# Shaping an antibody against a phenylalanine-tRNA ligase subunit

The target is the alpha subunit of phenylalanine-tRNA ligase from unclassified Alphaproteobacteria, or possibly one domain of it. The site combines an acidic helix near the start of the chain, the glycine- and proline-containing loop after it, and neighboring helices and loop residues.

Target sequence: MAELSRDEVAEVLGPVGDSVAAEIIATGVSKADLVAARDRVVRDRKSQTPGPPLKPGAFARVVDILERTHGIWGEAGGSLE

Starting antibody Fv: VH: QVQLVQSGAEVKKPGSSVKVSCKASGGTSDNLLISWVRQAPGQGLEWMGWIFIILGNKNYAQKFQGRVIITADESSNTAYMELNSLKSEDTAVYYCAKVYRSSSSSGSSSIYVALDIWGQGTMVTVSS VL: DIVLTQTPLSLPVSLGDQASISCRSSQSLLHSNGNTYLHWYLQKPGQSPKLLIYKVSNRFSGVPDRFSGSGSGTDFTLKISRVEAEDLGVYFCSQNDLYGHITFGAGTKLELK

Predicted complex (target, then binder):
Amino acid sequence: MAELSRDEVAEVLGPVGDSVAAEIIATGVSKADLVAARDRVVRDRKSQTPGPPLKPGAFARVVDILERTHGIWGEAGGSLE
Amino acid sequence: QVQLVQSGAEVKKPGSSVKVSCKASGGTSDNLLISWVRQAPGQGLEWMGWIFIILGNKNYAQKFQGRVIITADESSNTAYMELNSLKSEDTAVYYCAKVYRSSSSSGSSSIYVALDIWGQGTMVTVSS
Amino acid sequence: DIVLTQTPLSLPVSLGDQASISCRSSQSLLHSNGNTYLHWYLQKPGQSPKLLIYKVSNRFSGVPDRFSGSGSGTDFTLKISRVEAEDLGVYFCSQNDLYGHITFGAGTKLELK
């Protein structure tokens, strides 16, 4: 059973605002999947070669949330610069 | 236990920039959240921003938005704070400090508690 | 911005005295998760600050039990039951929000009469 708490989101991503945390929790991903999504985003940001396309689903939605914020979390999250 | 070691003291001219490093050791690839706090001579403490080293996500105090750049190198567990367009009022000791995280088995403890481990401080003097 | 007001700004004592330091916030520090993120630090001369009390009343590891914290809402107190020479220095209260933003009180200098 994958149940993601707000404290677990903060453990994996650092401080997040209420709206970003709620959005991530609503995807239904496990803590392990959130860690994997974070690690994917970090790797893709450093790589000159994009990773393989993601299948639609909760994991892809989390990766999309993380990419949309460009590593800026908290109240300012959710804006692209 | 994590230890934070900062780069040495710096003397700068007005209008220049300074970059202070903060190397974390004694921890592994733990999810370190590092805050930067400064203290002008004889003054109180002033929070500047934080960085979550592994992800590189960060947040700045409004007062420093546009002048501060906080970065990290996760491979060396090192955080950096760069302050641009220096003025004499920026003369201060600059600290990095680790945010305390509960590892209680209950899992309900607060993540963003207090600053439990502080670097030794870096004196930055801005003078003509 | 949450403002923390400490009183007194200077507290002269004799060794063995009880000391009491107040921190008042401009708005309630009770968060929706039921926690209050009000903390106390001691900065001894020439040293980095050190954590004493977190979340109002929890003594950090290695802090003597002569230190106690209390309060709720907007009013908080740090007490030292018997001041020792090693307790001299500047005491700061601080608070944080769930986004990791921190503010500090201006400090209270505990010094010998």

All structures and outcomes here are computed predictions, not measurements. Numbering runs sequentially along each chain, without an antibody scheme. Antibody residues are marked heavy or light, and residues with no chain label belong to the target.

At the start, heavy CDR-H2 lies against Val12 to Pro15 and reaches Arg38, Arg45 and Trp73. Heavy CDR-H3 meets the acidic helix, and light Tyr99 rests on Gly17 and Gly74. Each mutant is built from, and compared with, the best design so far, called the reference.

## CDR-H3 and the acidic helix

What does heavy Y112W + light L98Q do?

Result: The predicted effect is positive, and this mutant becomes the reference. Heavy Trp112 keeps the tyrosine's hydrogen bond to the Ala10 backbone and its packing on Ala10, Gly14 and Pro15, while its larger ring also reaches Glu11. Light Gln98, in CDR-L3, hydrogen-bonds to Asp18, which leucine only grazes. The pose shifts, pairing the backbones of heavy Lys58 and target Trp73 but breaking the bond from heavy Asn31 to Glu11. Either change could supply the gain.

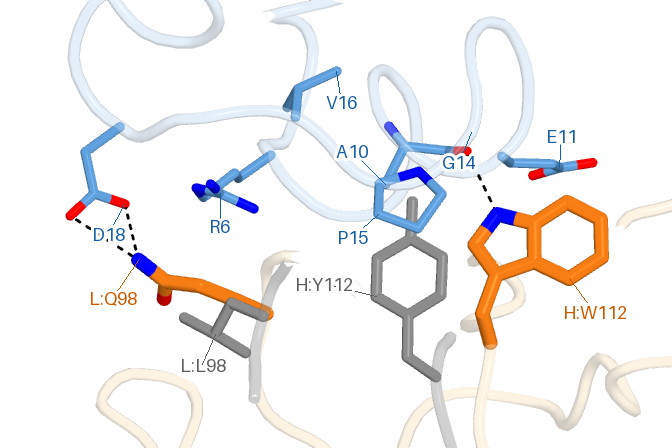
Heavy Y112W + light L98Q, with old side chains gray, new ones orange, and target residues, including Ala10, Glu11, Pro15 and Asp18, blue. These views use one predicted model apiece and draw its polar contacts as dashes; the description keeps to bonds found in a majority of the models.

How does heavy S109A + light Q98L fare?

Result: The pair is predicted to boost binding, and both changes carry forward. Heavy Ala109 packs against Asp7 and Glu8, which serine only brushes, so a methyl group may fit this helix face better than a hydroxyl. The gain comes even though restoring light Leu98 gives up that position's bond to Asp18 and heavy Arg101 stops packing against Glu11.

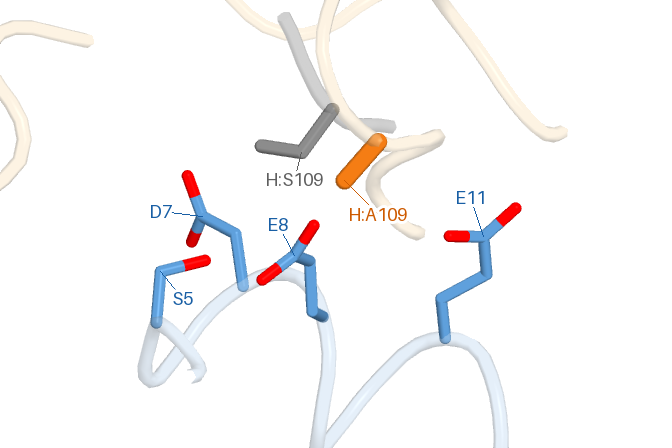
Heavy S109A beside target Ser5, Asp7, Glu8 and Glu11.

What follows from heavy S108N + heavy W112I?

Result: The predicted effect is strongly negative, so the reference stays. Heavy position 108 is peripheral with either residue, but heavy Ile112 holds none of tryptophan's contacts with Ala10, Glu11 and Pro15. The pose shifts, heavy Arg101 loses its salt bridge to Glu11, and heavy Ala109 loses its packing. A short, branched side chain probably cannot stand in for a broad ring.

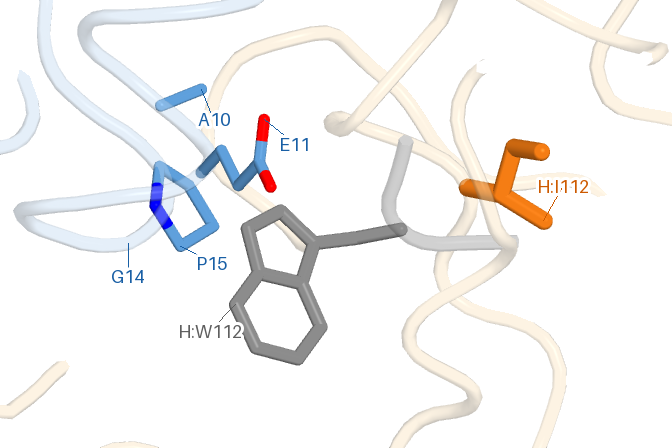
Heavy W112I with target Ala10, Glu11, Gly14 and Pro15.

## The heavy chain around Leu13 and Pro15

What happens with heavy F52S + heavy S104D?

Result: These changes are predicted to diminish binding sharply and are dropped. In the reference, heavy Phe52 covers Val12, Leu13 and Gly14, while heavy Ser104 just reaches Asp7. The mutant cannot be placed reliably, so its contacts are unknown. Losing the nonpolar ring is a plausible cause, as is putting an acid near Asp7.

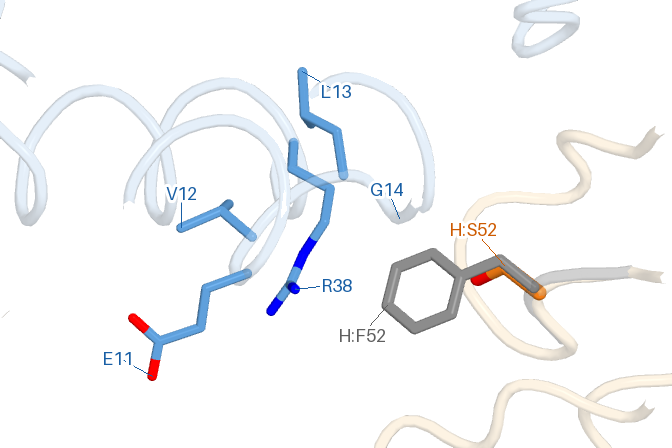
Heavy F52S laid onto the reference pose, with target Val12, Leu13, Gly14 and Arg38.

How does heavy D30Y + heavy F52L compare?

Result: The predicted effect is large and negative, and neither change is kept. No dependable pose emerges. Heavy Asp30, in CDR-H1, only grazes Arg38, so suspicion falls on removing heavy Phe52. Leucine is also hydrophobic but lacks a flat face to lay over Val12 to Gly14, although the new tyrosine may contribute to the loss.

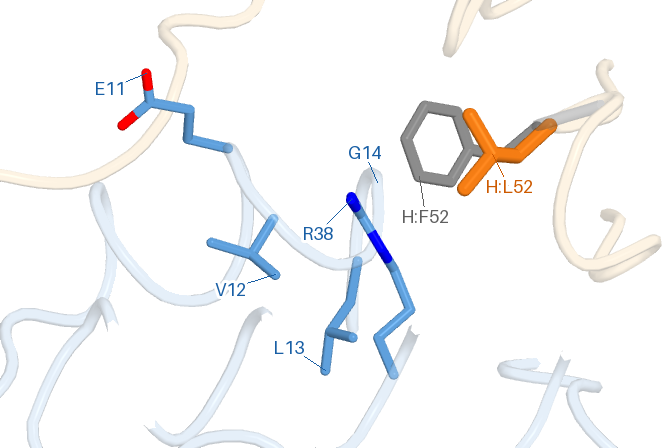
Heavy F52L laid onto the reference pose, near target Glu11 to Gly14 and Arg38.

What is the effect of heavy D30S + heavy N57D?

Result: This mutant is predicted to diminish binding greatly and is set aside. Its placement is uncertain. In the reference, heavy Asp30 is marginal, whereas heavy Asn57 hydrogen-bonds to the Leu13 backbone and rests against Gly71 and Trp73. Aspartate has a similar shape, but its charge and lack of a side-chain hydrogen-bond donor may be costly here.

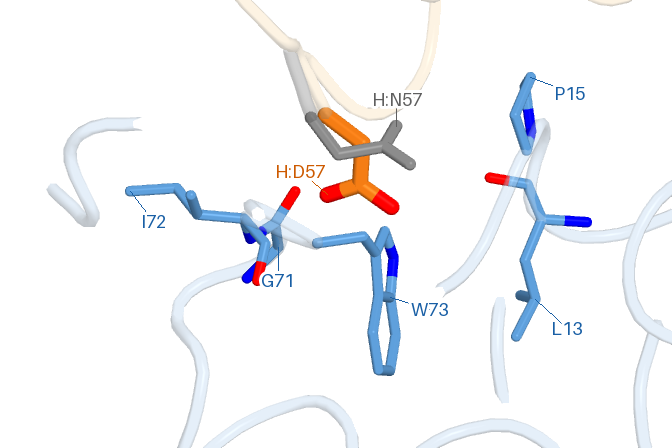
Heavy N57D laid onto the reference pose, with target Leu13, Gly71 and Trp73.

What comes of heavy S108L + heavy W112Y?

Result: The reference stands, as the predicted effect is strongly negative. Heavy Tyr112 keeps the bond to Ala10 but packs against Gly14 in place of Glu11. Heavy Leu108 only skims Arg6 and Asp7, and heavy Ala109 loses Glu8. Poorer coverage of the helix, an exposed leucine, or both could be responsible.

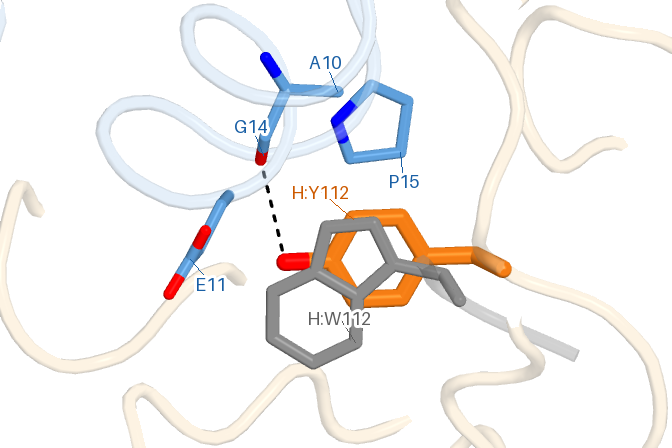
Heavy W112Y beside target Ala10, Glu11, Gly14 and Pro15.

## CDR-H2 and the Arg38 helix

What does heavy I54T + heavy K58T do?

Result: The pair is predicted to diminish binding markedly and is discarded. Heavy Ile54 lies against Arg38, whereas the smaller, polar threonine only grazes Val42. Heavy Thr58 forms a backbone hydrogen bond with Gly71, replacing lysine's faint contacts with Trp73 and Gly74 in this reference. The lost packing may outweigh that new bond.

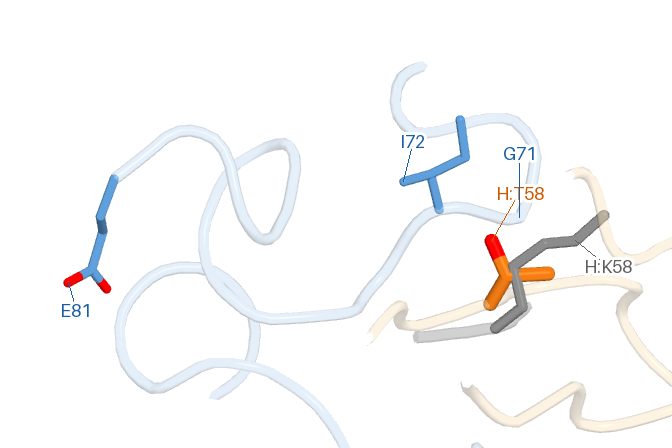
Heavy K58T with target Gly71, Ile72 and Glu81.

How does heavy I54M + heavy A109Y fare?

Result: The predicted effect is negative by a wide margin, leaving the reference in place. Heavy Met54 meets Arg38 as isoleucine does. Heavy Tyr109, however, trades alanine's packing on Asp7 and Glu8 for a glancing touch of Asp7, and the pose shifts. The ring is probably too bulky to sit so close to the helix.

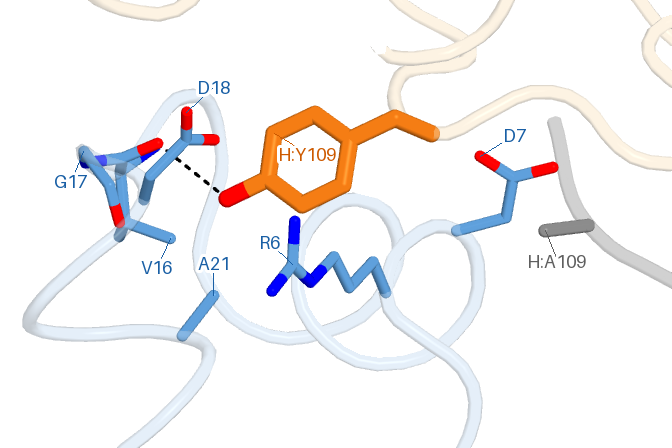
Heavy A109Y, with the reference laid onto the new pose, and target residues including Arg6, Asp7 and Asp18.

What happens with heavy L55F + light L98A?

Result: These changes are predicted to diminish binding substantially and are not kept. Heavy Phe55 retains leucine's contacts with Leu13, Trp73 and Arg45 and adds Arg38, Val41, Val42 and Leu66. Light Ala98 stays peripheral, but its neighbor, light Tyr99, loses a hydrogen bond to Asp18. The contacts do not readily explain so large a loss, and broader packing alone is a poor guide.

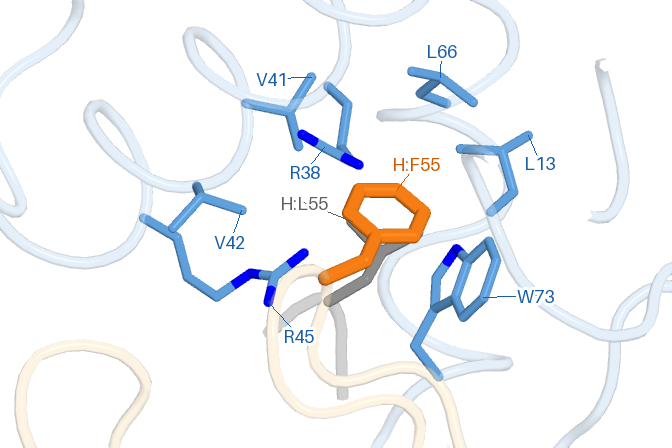
Heavy L55F among target Leu13, Arg38, Val41, Val42, Arg45, Leu66 and Trp73.

## Both chains around Asp7, Pro15 and Asp18

What follows from heavy A109S + light N33K?

Result: The predicted effect is negative, and the reference stays. Heavy Ser109 only brushes Asp7, giving up alanine's packing. In CDR-L1, light Asn33 hydrogen-bonds to Asp7, but lysine finds no lasting partner despite its complementary charge. Light Tyr99 also loses its bond to Asp18. Added packing from heavy Arg101 and heavy Ile111 apparently does not compensate.

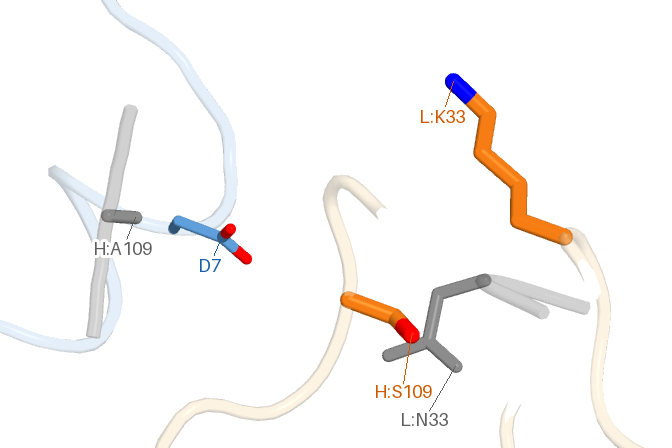
Heavy A109S + light N33K near target Asp7, with the reference laid onto the new pose.

How does heavy W112Y + light Y99N compare?

Result: This mutant is predicted to diminish binding sharply and is dropped. Light Tyr99 lies against Val16, Gly17 and Glu75 and bonds to Asp18, whereas asparagine hardly reaches the target. Heavy Tyr112 stays on the helix, but its hydrogen bond goes to the backbone of Glu11 instead of Ala10, and packing on Pro15 is lost. Both reductions in size may matter.

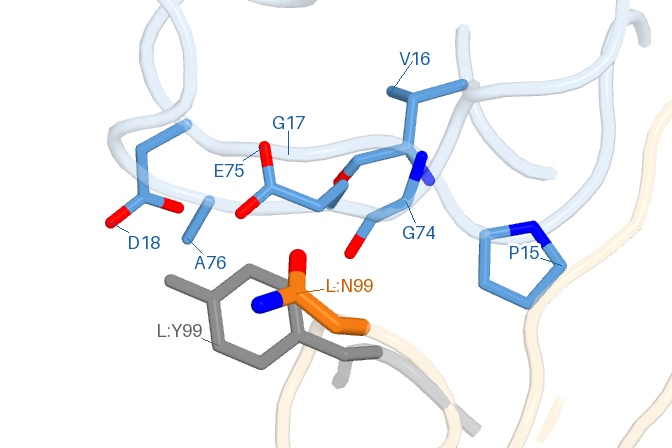
Light Y99N beside target Pro15 to Asp18 and Gly74 to Ala76.

What is the effect of heavy L33K + light N33D?

Result: Neither change is kept, since the predicted effect is strongly negative. No reliable pose is found. In the reference, heavy Leu33 rests on Pro15 and light Asn33 bonds to Asp7. Lysine would bring a charge against the nonpolar proline ring and aspartate would face another acid, so either could be at fault.

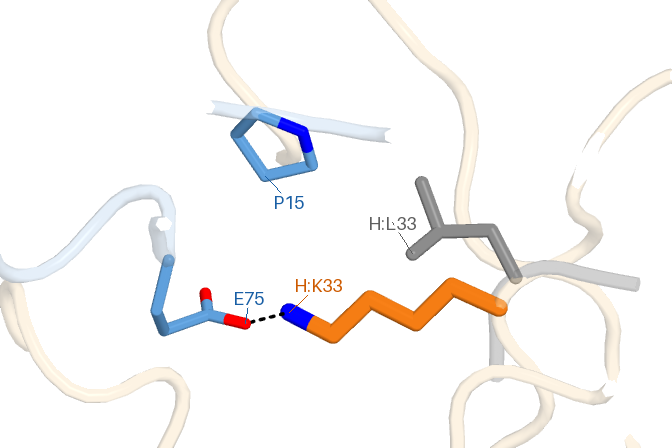
Heavy L33K with target Pro15 and Glu75.

## Between the Pro15 and Trp73 loops

What comes of heavy N57Y + light I102Y?

Result: The pair is predicted to boost binding and becomes the reference. Heavy Tyr57 spreads over Leu13, Val16, Thr69 and Gly71, and hydrogen-bonds to the backbone of Leu66 in place of Leu13. Heavy Asn59 takes over packing against Trp73. Light position 102 has no stable target contact before or after, so heavy Tyr57 is the likelier contributor, though it is not tested alone.

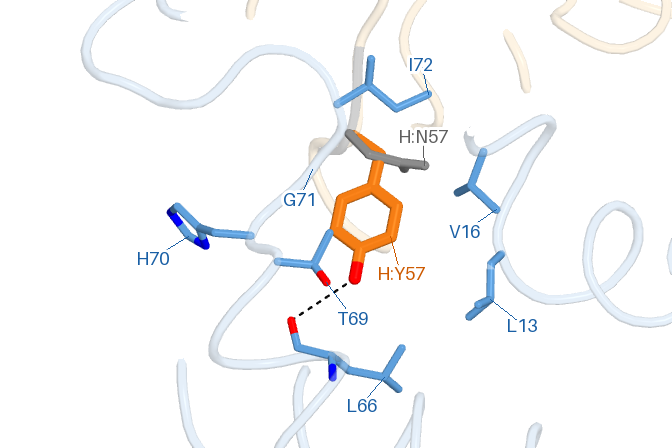
Heavy N57Y among target Leu13, Val16, Leu66, Thr69 and Gly71.

What does heavy W50D + heavy W112F do?

Result: The predicted effect is large and negative, so the reference holds. The mutant has no trustworthy pose. In the reference, heavy Trp50 lies against Pro15, and heavy Trp112 covers Ala10 and Glu11 while bonding to the Ala10 backbone. Aspartate would replace a ring with a charge, and phenylalanine has no side-chain donor, so both changes are plausible causes.

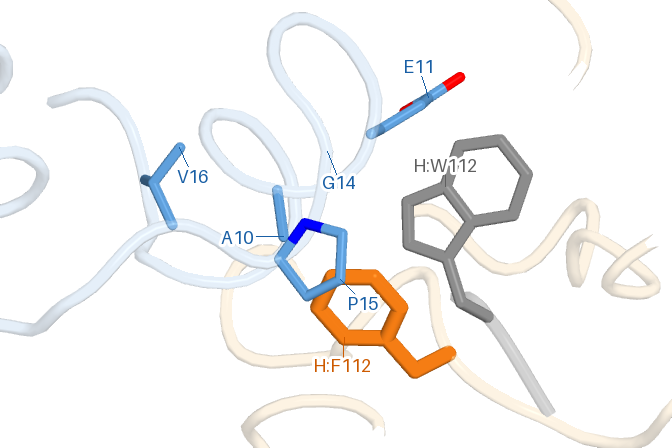
Heavy W112F laid onto the reference pose, with target Ala10, Glu11 and Gly14 to Val16.

How does heavy S108L + light Y99N fare?

Result: These changes are predicted to diminish binding greatly and are discarded. Light Asn99 gives up Gly17 and Asp18 and only grazes Ala76, while heavy Leu108 loses even serine's faint contacts. The pose shifts, and heavy Lys58 and heavy Asn59 let go of Trp73. New packing from heavy Phe52 and heavy Trp112 seems too little to offset this.

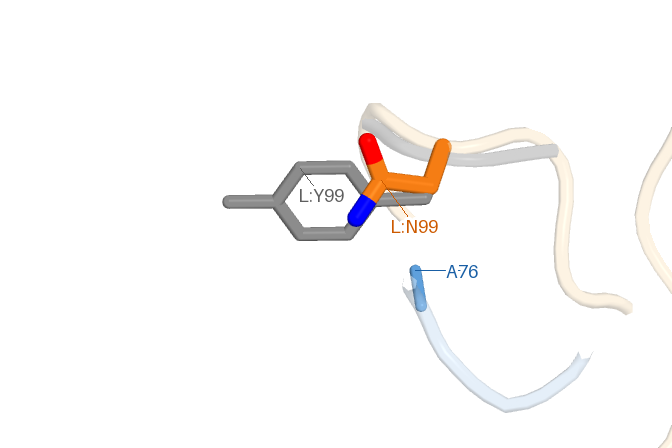
Light Y99N and target Ala76, with the reference laid onto the new pose.

What happens with heavy L33V + heavy Y57T?

Result: The predicted effect is strongly negative, and the reference stays. Heavy Val33 still meets Pro15, but heavy Thr57 packs only against Trp73, losing tyrosine's broad contact and its bond to Leu66. The pose shifts, heavy Lys58 and heavy Asn59 lose Trp73, and heavy Ala109 loses Asp7. Threonine's shorter reach is the likelier cause.

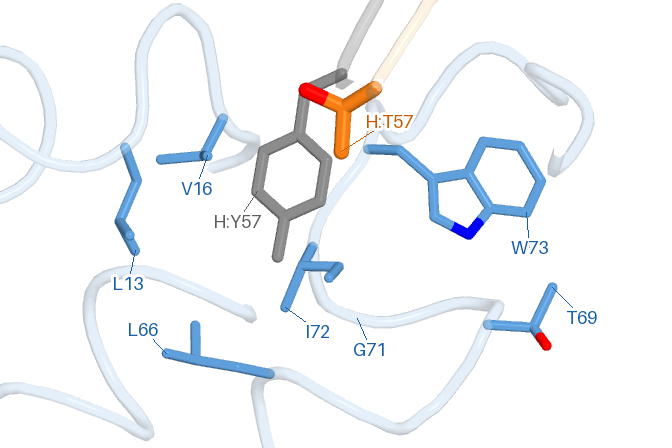
Heavy Y57T with target Leu13, Val16, Leu66, Thr69, Gly71 and Trp73.

## The whole interface

The best design overall is the heavy N57Y + light I102Y mutant, which also carries heavy S109A + heavy Y112W. Together these changes are predicted to boost binding greatly over the start, and the interface is modelled with confidence.

Final antibody Fv: VH: QVQLVQSGAEVKKPGSSVKVSCKASGGTSDNLLISWVRQAPGQGLEWMGWIFIILGYKNYAQKFQGRVIITADESSNTAYMELNSLKSEDTAVYYCAKVYRSSSSSGSASIWVALDIWGQGTMVTVSS VL: DIVLTQTPLSLPVSLGDQASISCRSSQSLLHSNGNTYLHWYLQKPGQSPKLLIYKVSNRFSGVPDRFSGSGSGTDFTLKISRVEAEDLGVYFCSQNDLYGHYTFGAGTKLELK

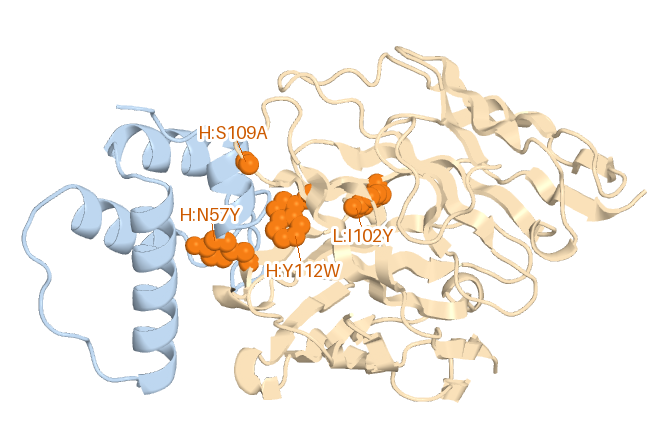
The final complex, with the target pale blue, the antibody pale orange, and side chains that differ from the start as orange spheres.

Because the changes come in pairs, preferences at single positions are inferences. The predictions favor aromatic side chains around the target's stretch from Ala10 to Asp18. Heavy Phe52 covers Val12 to Gly14, and heavy Trp50 joins nonpolar heavy Leu33 on Pro15. Rings that can also donate a hydrogen bond are favored at heavy Tyr57, heavy Trp112 and light Tyr99.

Around these, the predictions favor a small nonpolar residue at heavy 109, a hydrophobic one at heavy 54, leucine at heavy 55, and a neutral amide at light 33 facing Asp7. Salt bridges from heavy Arg101 to target Glu11 and from heavy Glu74 to target Lys46 also appear in the model, though neither is tested directly.

The predictions argue against shrinking the aromatic residues, adding bulk at heavy 55, 108 or 109, and introducing charges at heavy 33, 50 or 57 or at light 33.